# Side-chain recognition between a minibinder and a CBS domain-containing protein

The target is a CBS domain-containing protein.

Target sequence: MNLTERQKQMIAIVKKEGPITAHKIAEILGYSRSTLRSDLNILTHLNIFEAKPKVGYVLNEEPMVQNQGKIPQFSFPVKKVKSPAVCITENSSVYESIVQMFLHDAGTIFVVDENEYLSGIVSRKDFLKSILGHVQIQDIPVGVIMTRMPNIIITTDEETILEAAKKIIHHKIDALPVVEQVGEGQYRITGRISKTTLSNLFLDIGQERM

Starting binder sequence: SSDDFYNSPKNRAQNRILIKKARRKIKKLKEEVESSSSSDDEDSEAMRRFIKILEKMLKIGEKNIRILLILALLLIGD

Co-folded model of the target and the binder:
């Protein structure tokens, strides 16, 4: 929440001295009441202040945003929420890969090598770019357009949902492969976690909390 | 040429499956818009125009693999 310095000062005053009138707040800060009017309206609209008639302003002890610092479900491990991954081989054509993506309704698919180790990731966006940029998508193997190991952002069963969400947001990607390391730089896919996974979790938390 | 691409037995069978699924998804979208209690609002009219575009893409996509695949990518329900 990006509050102004004056708004922060007003919050500190109301916390310490509330209930307090707008006139008294203005006196303490050295402003006129008219100068603070918009700030008081904003802070009351945000439910940080409550305006009580004939009493003045008080700080809301439990505003909606003040007590949402931690959601327990975000500390749970990825394995609690992961979904099955859709995997294809490097030699699959772009055409065949789009077919699999559509038939499985998956916005991200993962590519494995002949040892079934994670070798690539391909998104809907990557396929759109390929269709627009290539003439013979039937002949182009997906390995030509995929994001390759080691440049793939991964998660594990043991990472928290919050850590996975941070990776998705920071790297601007739609999904992460959930992997198990079986050797140096060698990973087997055990699932996926996506923006849809996080959206469904957010709905579940909201419905439980009421 | 695009005719040769469509005429292989493997590709024809797969393209028919894609077309069938795309038609089903478009039909479902159409039914959802028609059953809405807010059928006269701006969002419903925008969705109806979008559905008509999807139907045109499907018709073209029966003869053009690029359009069919773009349509398939648009219809993914992730």
């Amino acid at each position: 929440m990006n509050l102004t310095e004056r708004q922060k000062q007003m919050i500190a005053i109301v916390k310490k001295e509330g209930p307090i009138t707008a006139h008294k707040i203005a006196e303490i800060l050295g402003y006129s009441r008219s100068t603070l009017r918009s700030d008081l309206n904003i802070l009351t609209h945000l439910n940080i202040f409550e305006a009580k008639p004939k009493v003045g302003y008080v700080l809301n002890e439990e505003p909606m945003v003040q007590n949402q610092g931690k959601i327990p479900q975000f500390s749970f491990p990825v394995k609690k929420v992961k979904s099955p991954a859709v995997c294809i081989t490097e030699n699959s054509s772009v055409y065949e890969s789009i077919v699999q993506m559509f038939l499985h309704d998956a916005g991200t698919i993962f590519v494995v090598d002949e040892n079934e180790y994670l070798s690539g990731i391909v998104s809907r966006k990557d396929f759109l770019k390929s269709i627009l940029g290539h003439v013979q998508i039937q002949d182009i193997p997906v390995g030509v357009i995929m994001t390759r190991m080691p440049n793939i952002i991964i998660t594990t069963d043991e990472e928290t949902i919050l850590e996975a969400a941070k990776k998705i947001i920071h790297h601007k990607i739609d999904a992460l492969p959930v992997v198990e390391q079986v050797g140096e730089g060698q990973y087997r896919i055990t699932g996926r976690i996506s923006k849809t996974t996080l959206s469904n979790l957010f709905l579940d938390i909201g419905q439980e909390r009421m | 040429s695009s005719d040769d691409f469509y005429n292989s037995p493997k590709n024809r069978a797969q393209n028919r499956i894609l077309i069938k699924k795309a038609r089903r998804k478009i039909k479902k979208l159409k039914e959802e818009v028609e059953s809405s209690s807010s059928s006269d609002d701006e969002d419903s009219e925008a969705m109806r125009r979008f559905i008509k575009i999807l139907e045109k893409m499907l018709k073209i996509g029966e003869k053009n693999i690029r359009i069919l695949l773009i349509l398939a990518l648009l219809l993914i329900g992730d």

All structures and changes in binding described here are computed predictions, not laboratory measurements.

## 1. Ile65Pro

Binder Ile65, in helix 4, rests against target Tyr95. Ile65Pro is predicted to render the binder less sticky, so the starting sequence remains the working design. Proline makes no lasting target contact. The likely cost is lost hydrophobic cover for the tyrosine ring, perhaps with some helix strain.

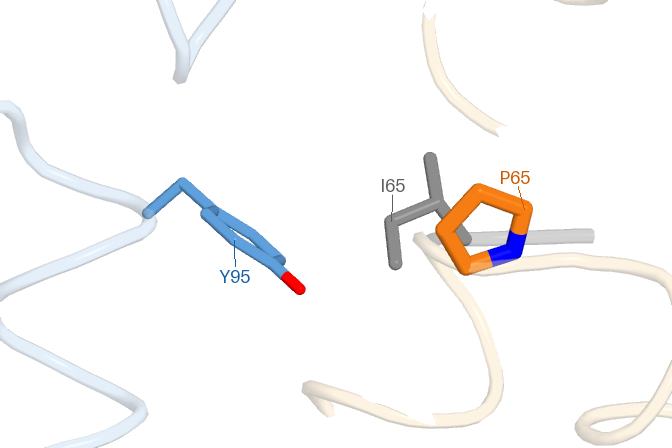
Ile65Pro beside target Tyr95, with the old side chain gray, the new one orange and the target blue. Here and below, any dashes link polar atoms that lie close in one sampled model; the description keeps to bonds found in a majority of the models.

## 2. Leu69Pro

Binder Leu69, a turn further along, touches target Tyr95, Ile98 and Ile137. Given Leu69Pro, predicted binding drops sharply, and the edit is discarded. Proline keeps those partners, but binder Ile65 leaves target Tyr95, and binder Arg66 loses contacts with target Ile131 and Val135. Lacking an amide hydrogen, proline probably distorts the helix and displaces its neighbors.

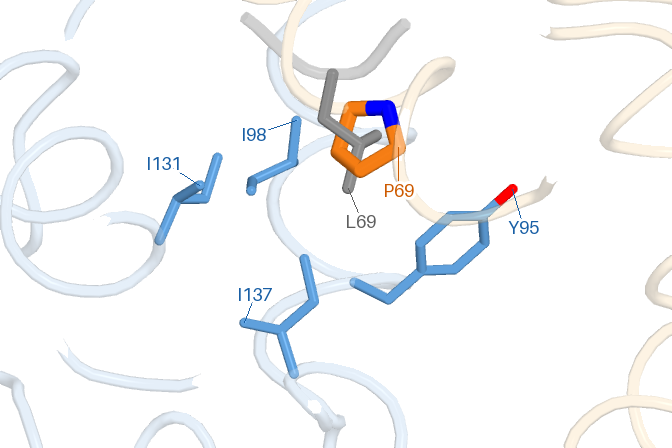
Leu69Pro with target Tyr95, Ile98, Ile131 and Ile137.

## 3. Leu18Tyr, Leu75Ile, Asp78Tyr

Binder Leu18 touches target Val99 and Phe102, and binder Leu75 shares that ring. The binder's terminal Asp78 meets target Gly107, Arg124 and Thr196. The modelled grip of this variant loosens greatly, and it is set aside.

Tyr18 and Ile75 keep their partners, but Tyr78 disengages, giving up a salt bridge to target Arg124. Binder Lys21 also loses its hydrogen bonds to the target backbone. Either the detached tail or crowding at position 18 could be responsible.

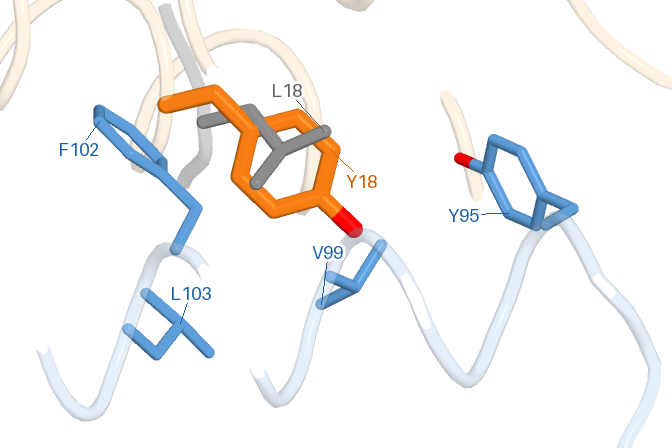
Leu18Tyr with target Tyr95, Val99, Phe102 and Leu103.

## 4. Phe5Leu, Ala22Arg, Lys25Arg, Arg66Lys

Binder Phe5 lies against target Tyr95 and Gln138. Binder Ala22 grazes target Phe102, while Lys25 touches that ring and pairs with target Asp105. Binder Arg66 hydrogen-bonds to the target backbone at Ile131, His134 and Val135.

These edits are predicted to render the binder far less sticky, and none is kept. No reliable bound arrangement emerges. Lysine may be unable to reproduce arginine's spread of hydrogen bonds, but that edit is not tested alone.

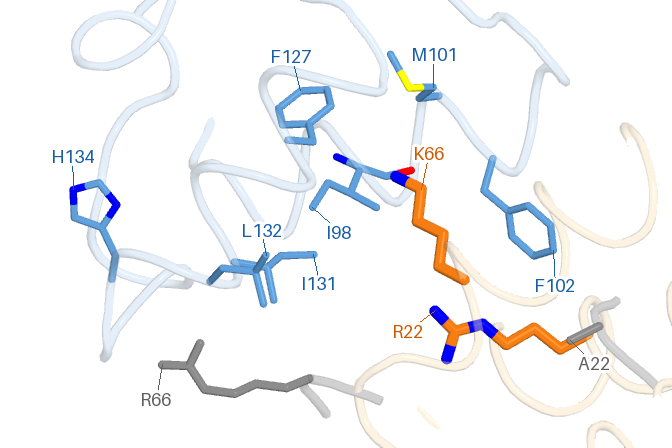
Arg66Lys and Ala22Arg laid onto the earlier design's pose, near target Phe102, Ile131 and His134.

## 5. Leu18Met

Binder Leu18, in helix 2, sits against target Val99 and Phe102. Given Leu18Met, predicted binding rises, and this becomes the working design. Methionine keeps both partners and binder Ala22 settles onto target Phe102, although helix 4 gives up some contact with target Leu128 and Arg124. A flexible, unbranched chain plausibly fits this hydrophobic patch more comfortably.

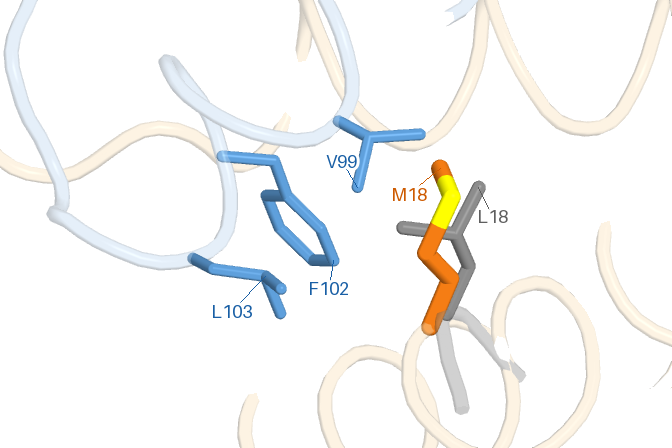
Leu18Met with target Val99, Phe102 and Leu103.

## 6. Ser2Ala, Leu73Phe, Leu75Val

Binder Ser2 has no regular partner, Leu73 nestles among target Ile98, Arg124, Phe127 and Leu128, and binder Leu75 touches target Phe102. The variant's predicted grip loosens greatly, and the working design stands. Its placement on the target is uncertain. Phenylalanine may overfill the space around position 73, though valine's poor helix propensity could also matter.

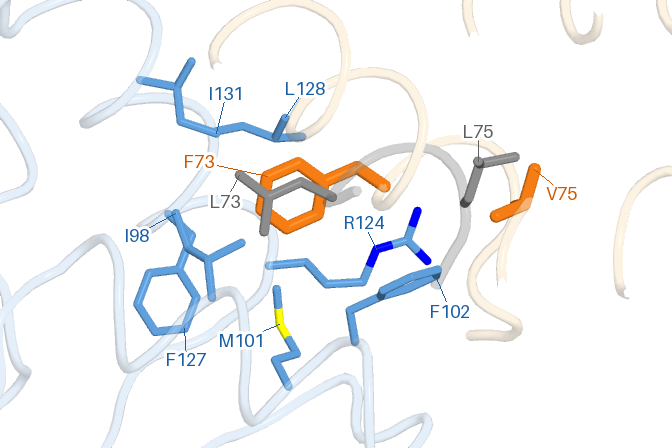
Leu73Phe and Leu75Val with target Ile98, Phe102, Arg124, Phe127 and Leu128.

## 7. Met18Tyr, Arg66Val, Leu75Trp

Binder Met18 covers target Val99 and Phe102, binder Arg66 holds target Ile131, and binder Leu75 adjoins target Phe102. The edits render the binder far less sticky in the prediction and are dropped. No dependable complex is found. Valine cannot supply arginine's side-chain hydrogen bonds, and the larger aromatics may crowd the target's phenylalanine.

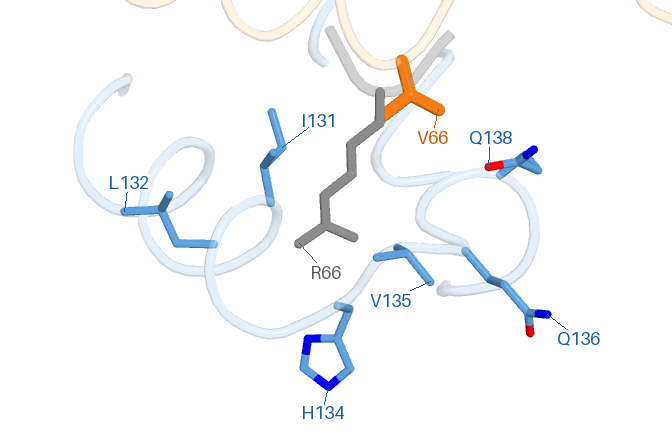
Arg66Val with target Ile131, His134 and Val135.

## 8. Lys21Leu, Ala22Tyr, Lys25Arg, Asp78Asn

Binder Lys21, Ala22 and Lys25 all touch target Phe102. Both lysines pair with target Asp105, Lys21 also bonds to the target backbone, and binder Asp78 now only skims the surface. Given these edits, computed binding drops steeply, and none is retained.

Contact with the ring persists and Arg25 keeps its salt bridge, but Leu21 loses the polar contacts and Asn78 has no steady partner. Binder Asn11 also leaves target Tyr95. Tyrosine's bulk at position 22 may shift helix 2, although the causes cannot be separated.

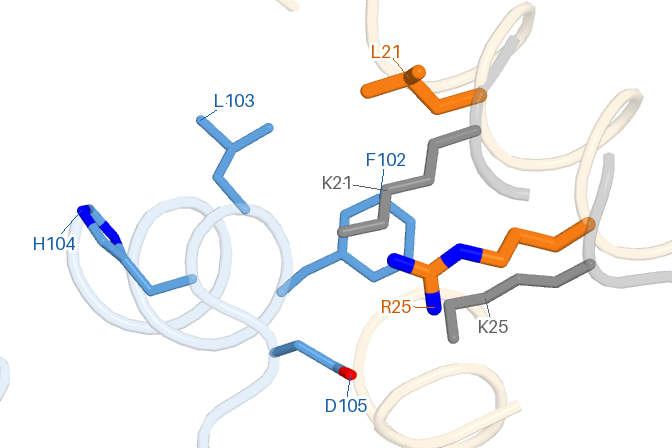
Lys21Leu and Lys25Arg with target Phe102, Leu103, His104 and Asp105.

## 9. Lys10Arg

Binder Lys10, in helix 2, scarcely reaches target Glu96. The predicted grip of the Lys10Arg variant neither tightens nor loosens appreciably, so the working design keeps lysine. Arginine does form a salt bridge with the glutamate. Such a pair may gain little more than it costs to strip water from the charges.

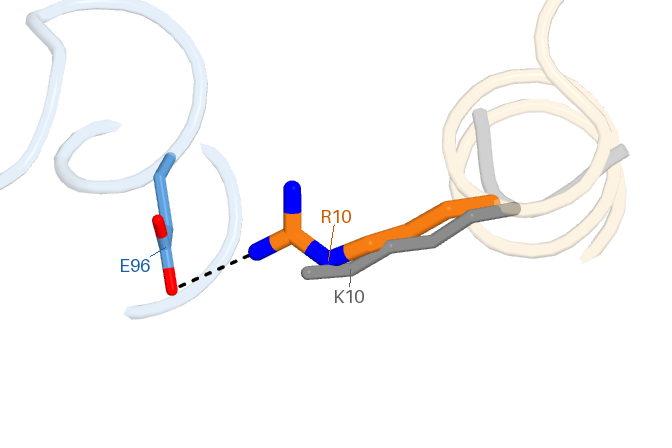
Lys10Arg with target Glu96.

## 10. Tyr6Phe, Asn11Val, Lys21Leu

Binder Tyr6 touches target Tyr95 and Gln138 and hydrogen-bonds to target Asp139. Binder Asn11 also meets target Tyr95, while binder Lys21 engages target Phe102, Leu103 and Asp105. Together the edits are predicted to render the binder stickier, and all enter the working design.

Phe6 and Val11 stay on target Tyr95, and Leu21 on target Phe102, without the former polar bonds. Binder Gln14 gains a hydrogen bond to target Tyr95, and binder Leu69 and Ile70 regain target Ile137 and Leu128, respectively. Nonpolar surroundings probably suit these rings, though no single edit can take the credit.

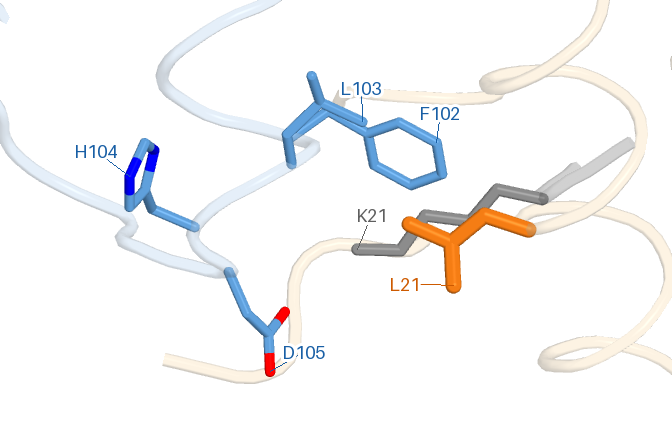
Lys21Leu with target Phe102, Leu103, His104 and Asp105.

## 11. Asn15Tyr, Met18Glu, Arg66Gly, Ala72Val

Binder Asn15 hydrogen-bonds to target Tyr95, binder Met18 and Ala72 touch target Phe102, and binder Arg66 bonds to the target backbone. Given these edits, predicted binding drops heavily, and the variant is discarded. It has no trustworthy docked position. Plausible causes include a charge on the hydrophobic patch at position 18 and the removal of arginine's side chain.

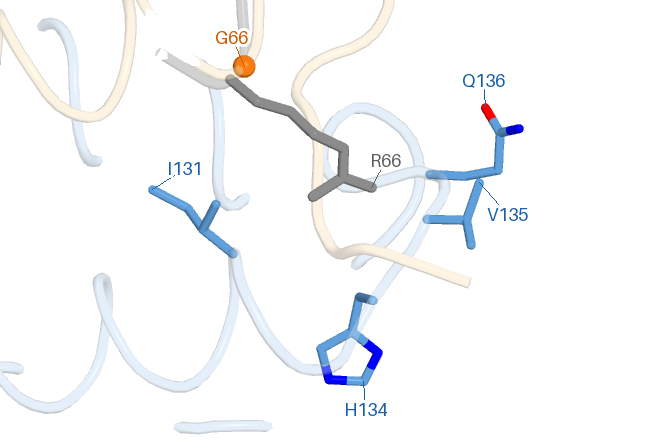
Arg66Gly laid onto the earlier design's pose, with target Ile131, His134, Val135 and Gln136.

## 12. Ile65Ser

Binder Ile65 still leans on target Tyr95. The modelled grip of the Ile65Ser variant loosens, so isoleucine stays. Serine makes no stable contact, and binder Ile70 slips from target Leu128. Since serine and proline both lose the tyrosine, missing hydrophobic contact is the simplest shared explanation.

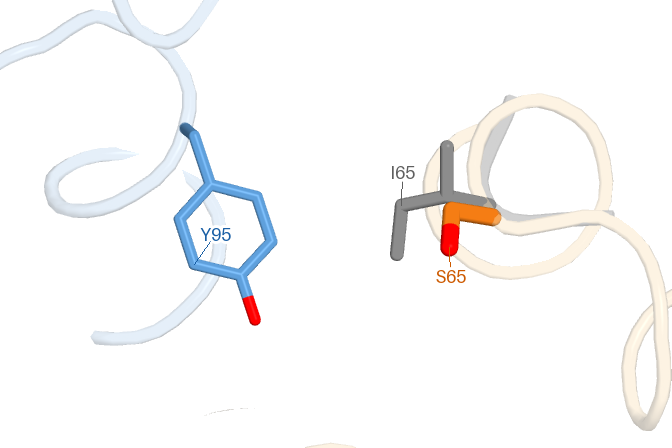
Ile65Ser with target Tyr95.

## 13. Ile70Val, Ala72Met, Leu73Lys

Binder Ile70 touches target Leu128 and Ile131, binder Ala72 faces target Phe102, and binder Leu73 sits among target Ile98, Arg124, Phe127 and Leu128. The edits are predicted to render the binder much less sticky and are not adopted. The variant cannot be placed with confidence. Lysine would bring charge into a largely nonpolar site beside an arginine, and methionine may not fit where alanine does.

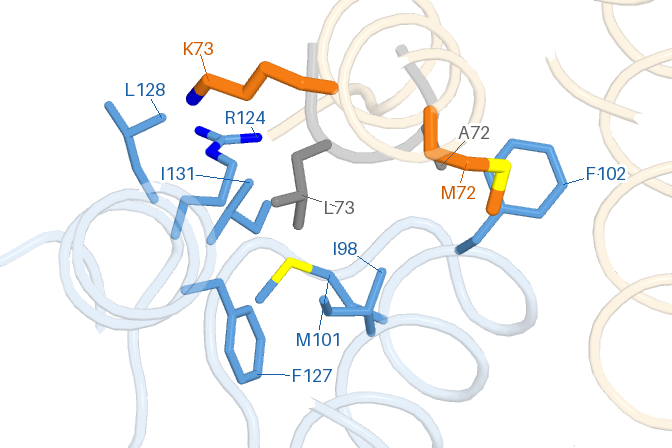
Leu73Lys and Ala72Met with target Ile98, Phe102, Arg124, Phe127 and Leu128.

## 14. Phe6Tyr, Ala22Val, Ile70Glu, Leu74Phe

Binder Phe6 contacts target Tyr95 and Gln138, and binder Ile70 contacts target Leu128 and Ile131. Binder Ala22 and Leu74 merely brush target Phe102 and Arg124, respectively. Given these edits, computed binding drops sharply, leaving the working design unchanged.

Val22 gains the target's phenylalanine and Phe74 stays marginal, but Glu70 loses target Leu128. Binder positions 5, 6, 11 and 14 all lose contacts with target Tyr95. A carboxylate against nonpolar residues is probably costly, as may be the disruption around the tyrosine.

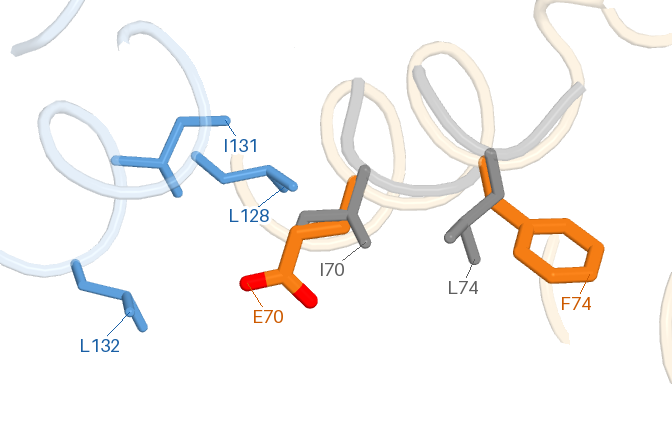
Ile70Glu and Leu74Phe with target Leu128, Ile131 and Leu132.

## 15. Phe5Gln, Leu69Phe, Ile76Thr

Binder Phe5 and Leu69 both touch target Tyr95, the leucine also reaching target Ile98 and Ile137. Binder Ile76, in the tail, lies among target Met101, Phe102, Asp105, Ala106 and Arg124. The variant's predicted grip loosens greatly, and it is set aside.

Gln5 loses target Tyr95, Phe69 trades target Ile137 for Val99, and Thr76 loses target Phe102. Poorer hydrophobic cover of both rings is a likely contributor.

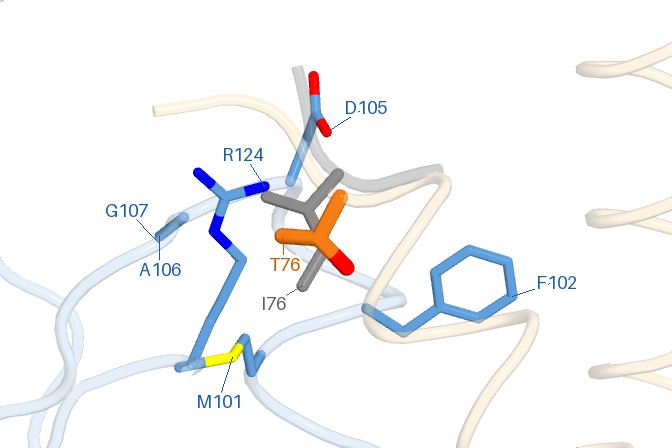
Ile76Thr with target Met101, Phe102, Asp105 and Arg124.

## 16. Lys10Arg, Ile17Leu, Gly61Ala, Gly77Asp

Binder Lys10 and Gly61 have no steady partners, and Ile17 grazes target Leu103. The backbone of binder Gly77 hydrogen-bonds to target Asp105. The edits are predicted to render the binder stickier, and all join the working design.

Arg10 pairs with target Glu96, while the other edited positions keep their roles. Binder Asp78 gains target Gly107 and now bonds to target Thr196 through its backbone. The contacts do not clearly explain the gain, since Lys10Arg alone was neutral earlier. Replacing the glycines may steady helix 3 and the tail.

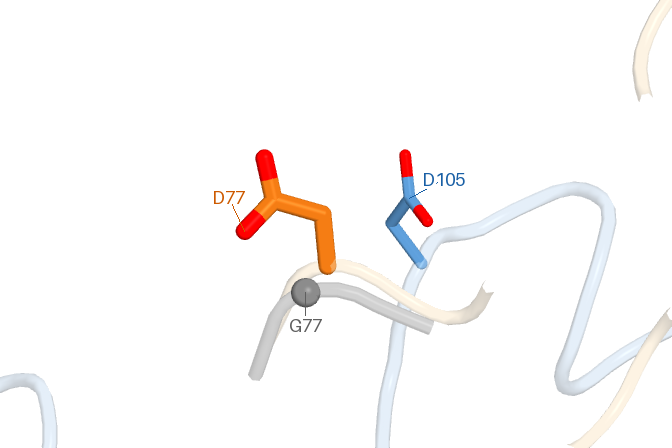
Gly77Asp with target Asp105.

## 17. Leu17Phe, Leu69Thr, Ile76Met

Binder Leu17 skims target Leu103, and binder Leu69 meets target Tyr95, Ile98 and Ile137. Binder Ile76 spans target Met101, Phe102, Asp105, Ala106 and Arg124. Given these edits, predicted binding drops steeply, and none is kept.

Phe17 has no steady partner, Thr69 keeps its neighbors with less nonpolar surface, and Met76 loses target Asp105 and Ala106. Binder Asp78 leaves target Ala106 and Gly107, while binder Asp77 lies near the like charge of target Asp105. A shifted tail and weaker packing at position 69 may both contribute.

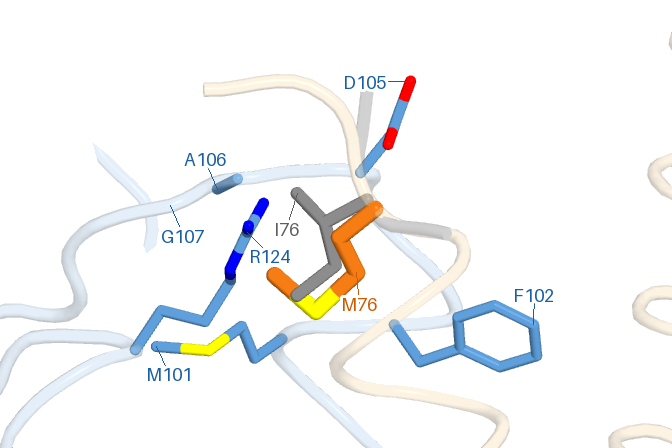
Ile76Met with target Met101, Phe102, Asp105, Ala106, Gly107 and Arg124.

## What the target asks of a binder

Variant 16 is the best overall, with a confidently modelled interface and far better predicted binding than the start. It carries Tyr6Phe, Lys10Arg, Asn11Val, Ile17Leu, Leu18Met, Lys21Leu, Gly61Ala and Gly77Asp.

Final binder sequence: SSDDFFNSPRVRAQNRLMIKLARRKIKKLKEEVESSSSSDDEDSEAMRRFIKILEKMLKIAEKNIRILLILALLLIDD

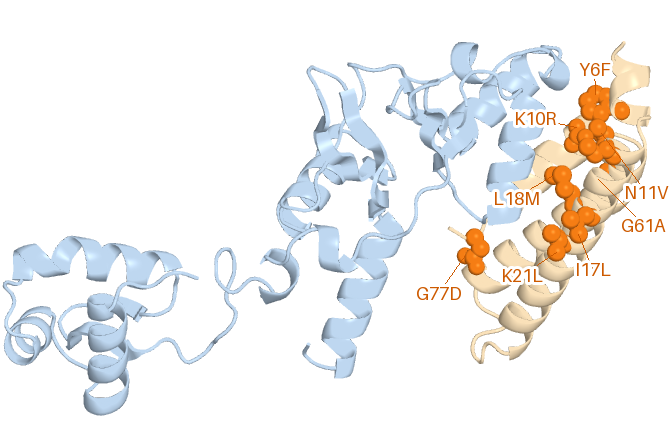
The whole final complex, with the target pale blue, the binder pale orange and side chains that differ from the start as orange spheres.

The predictions favor hydrophobic cover for the target's Tyr95 and Phe102. Binder Phe5, Phe6, Val11, Ile65 and Leu69 surround the former, and Met18, Leu21, a small Ala72 and Ile76 the latter. The binder's aliphatic Ile70 and Leu73 cover the patch around target Leu128. Single edits support methionine at 18 and a substantial nonpolar side chain at 65; most other preferences are inferred from combined edits.

The favored designs also retain polar links: binder Gln14 and Asn15 to target Tyr95, binder Lys25 to target Asp105, binder Arg66 to the target backbone, and, in the final design, binder Asp78 to target Arg192 and Thr196. An added salt bridge alone need not help.

The predictions disfavor proline in helix 4. Less certainly, they argue against negative charge at binder positions 18 or 70, lysine at 73, aromatic bulk at 18, 22, 69 or 73, and replacing Arg66, Leu75, Ile76 or Asp78.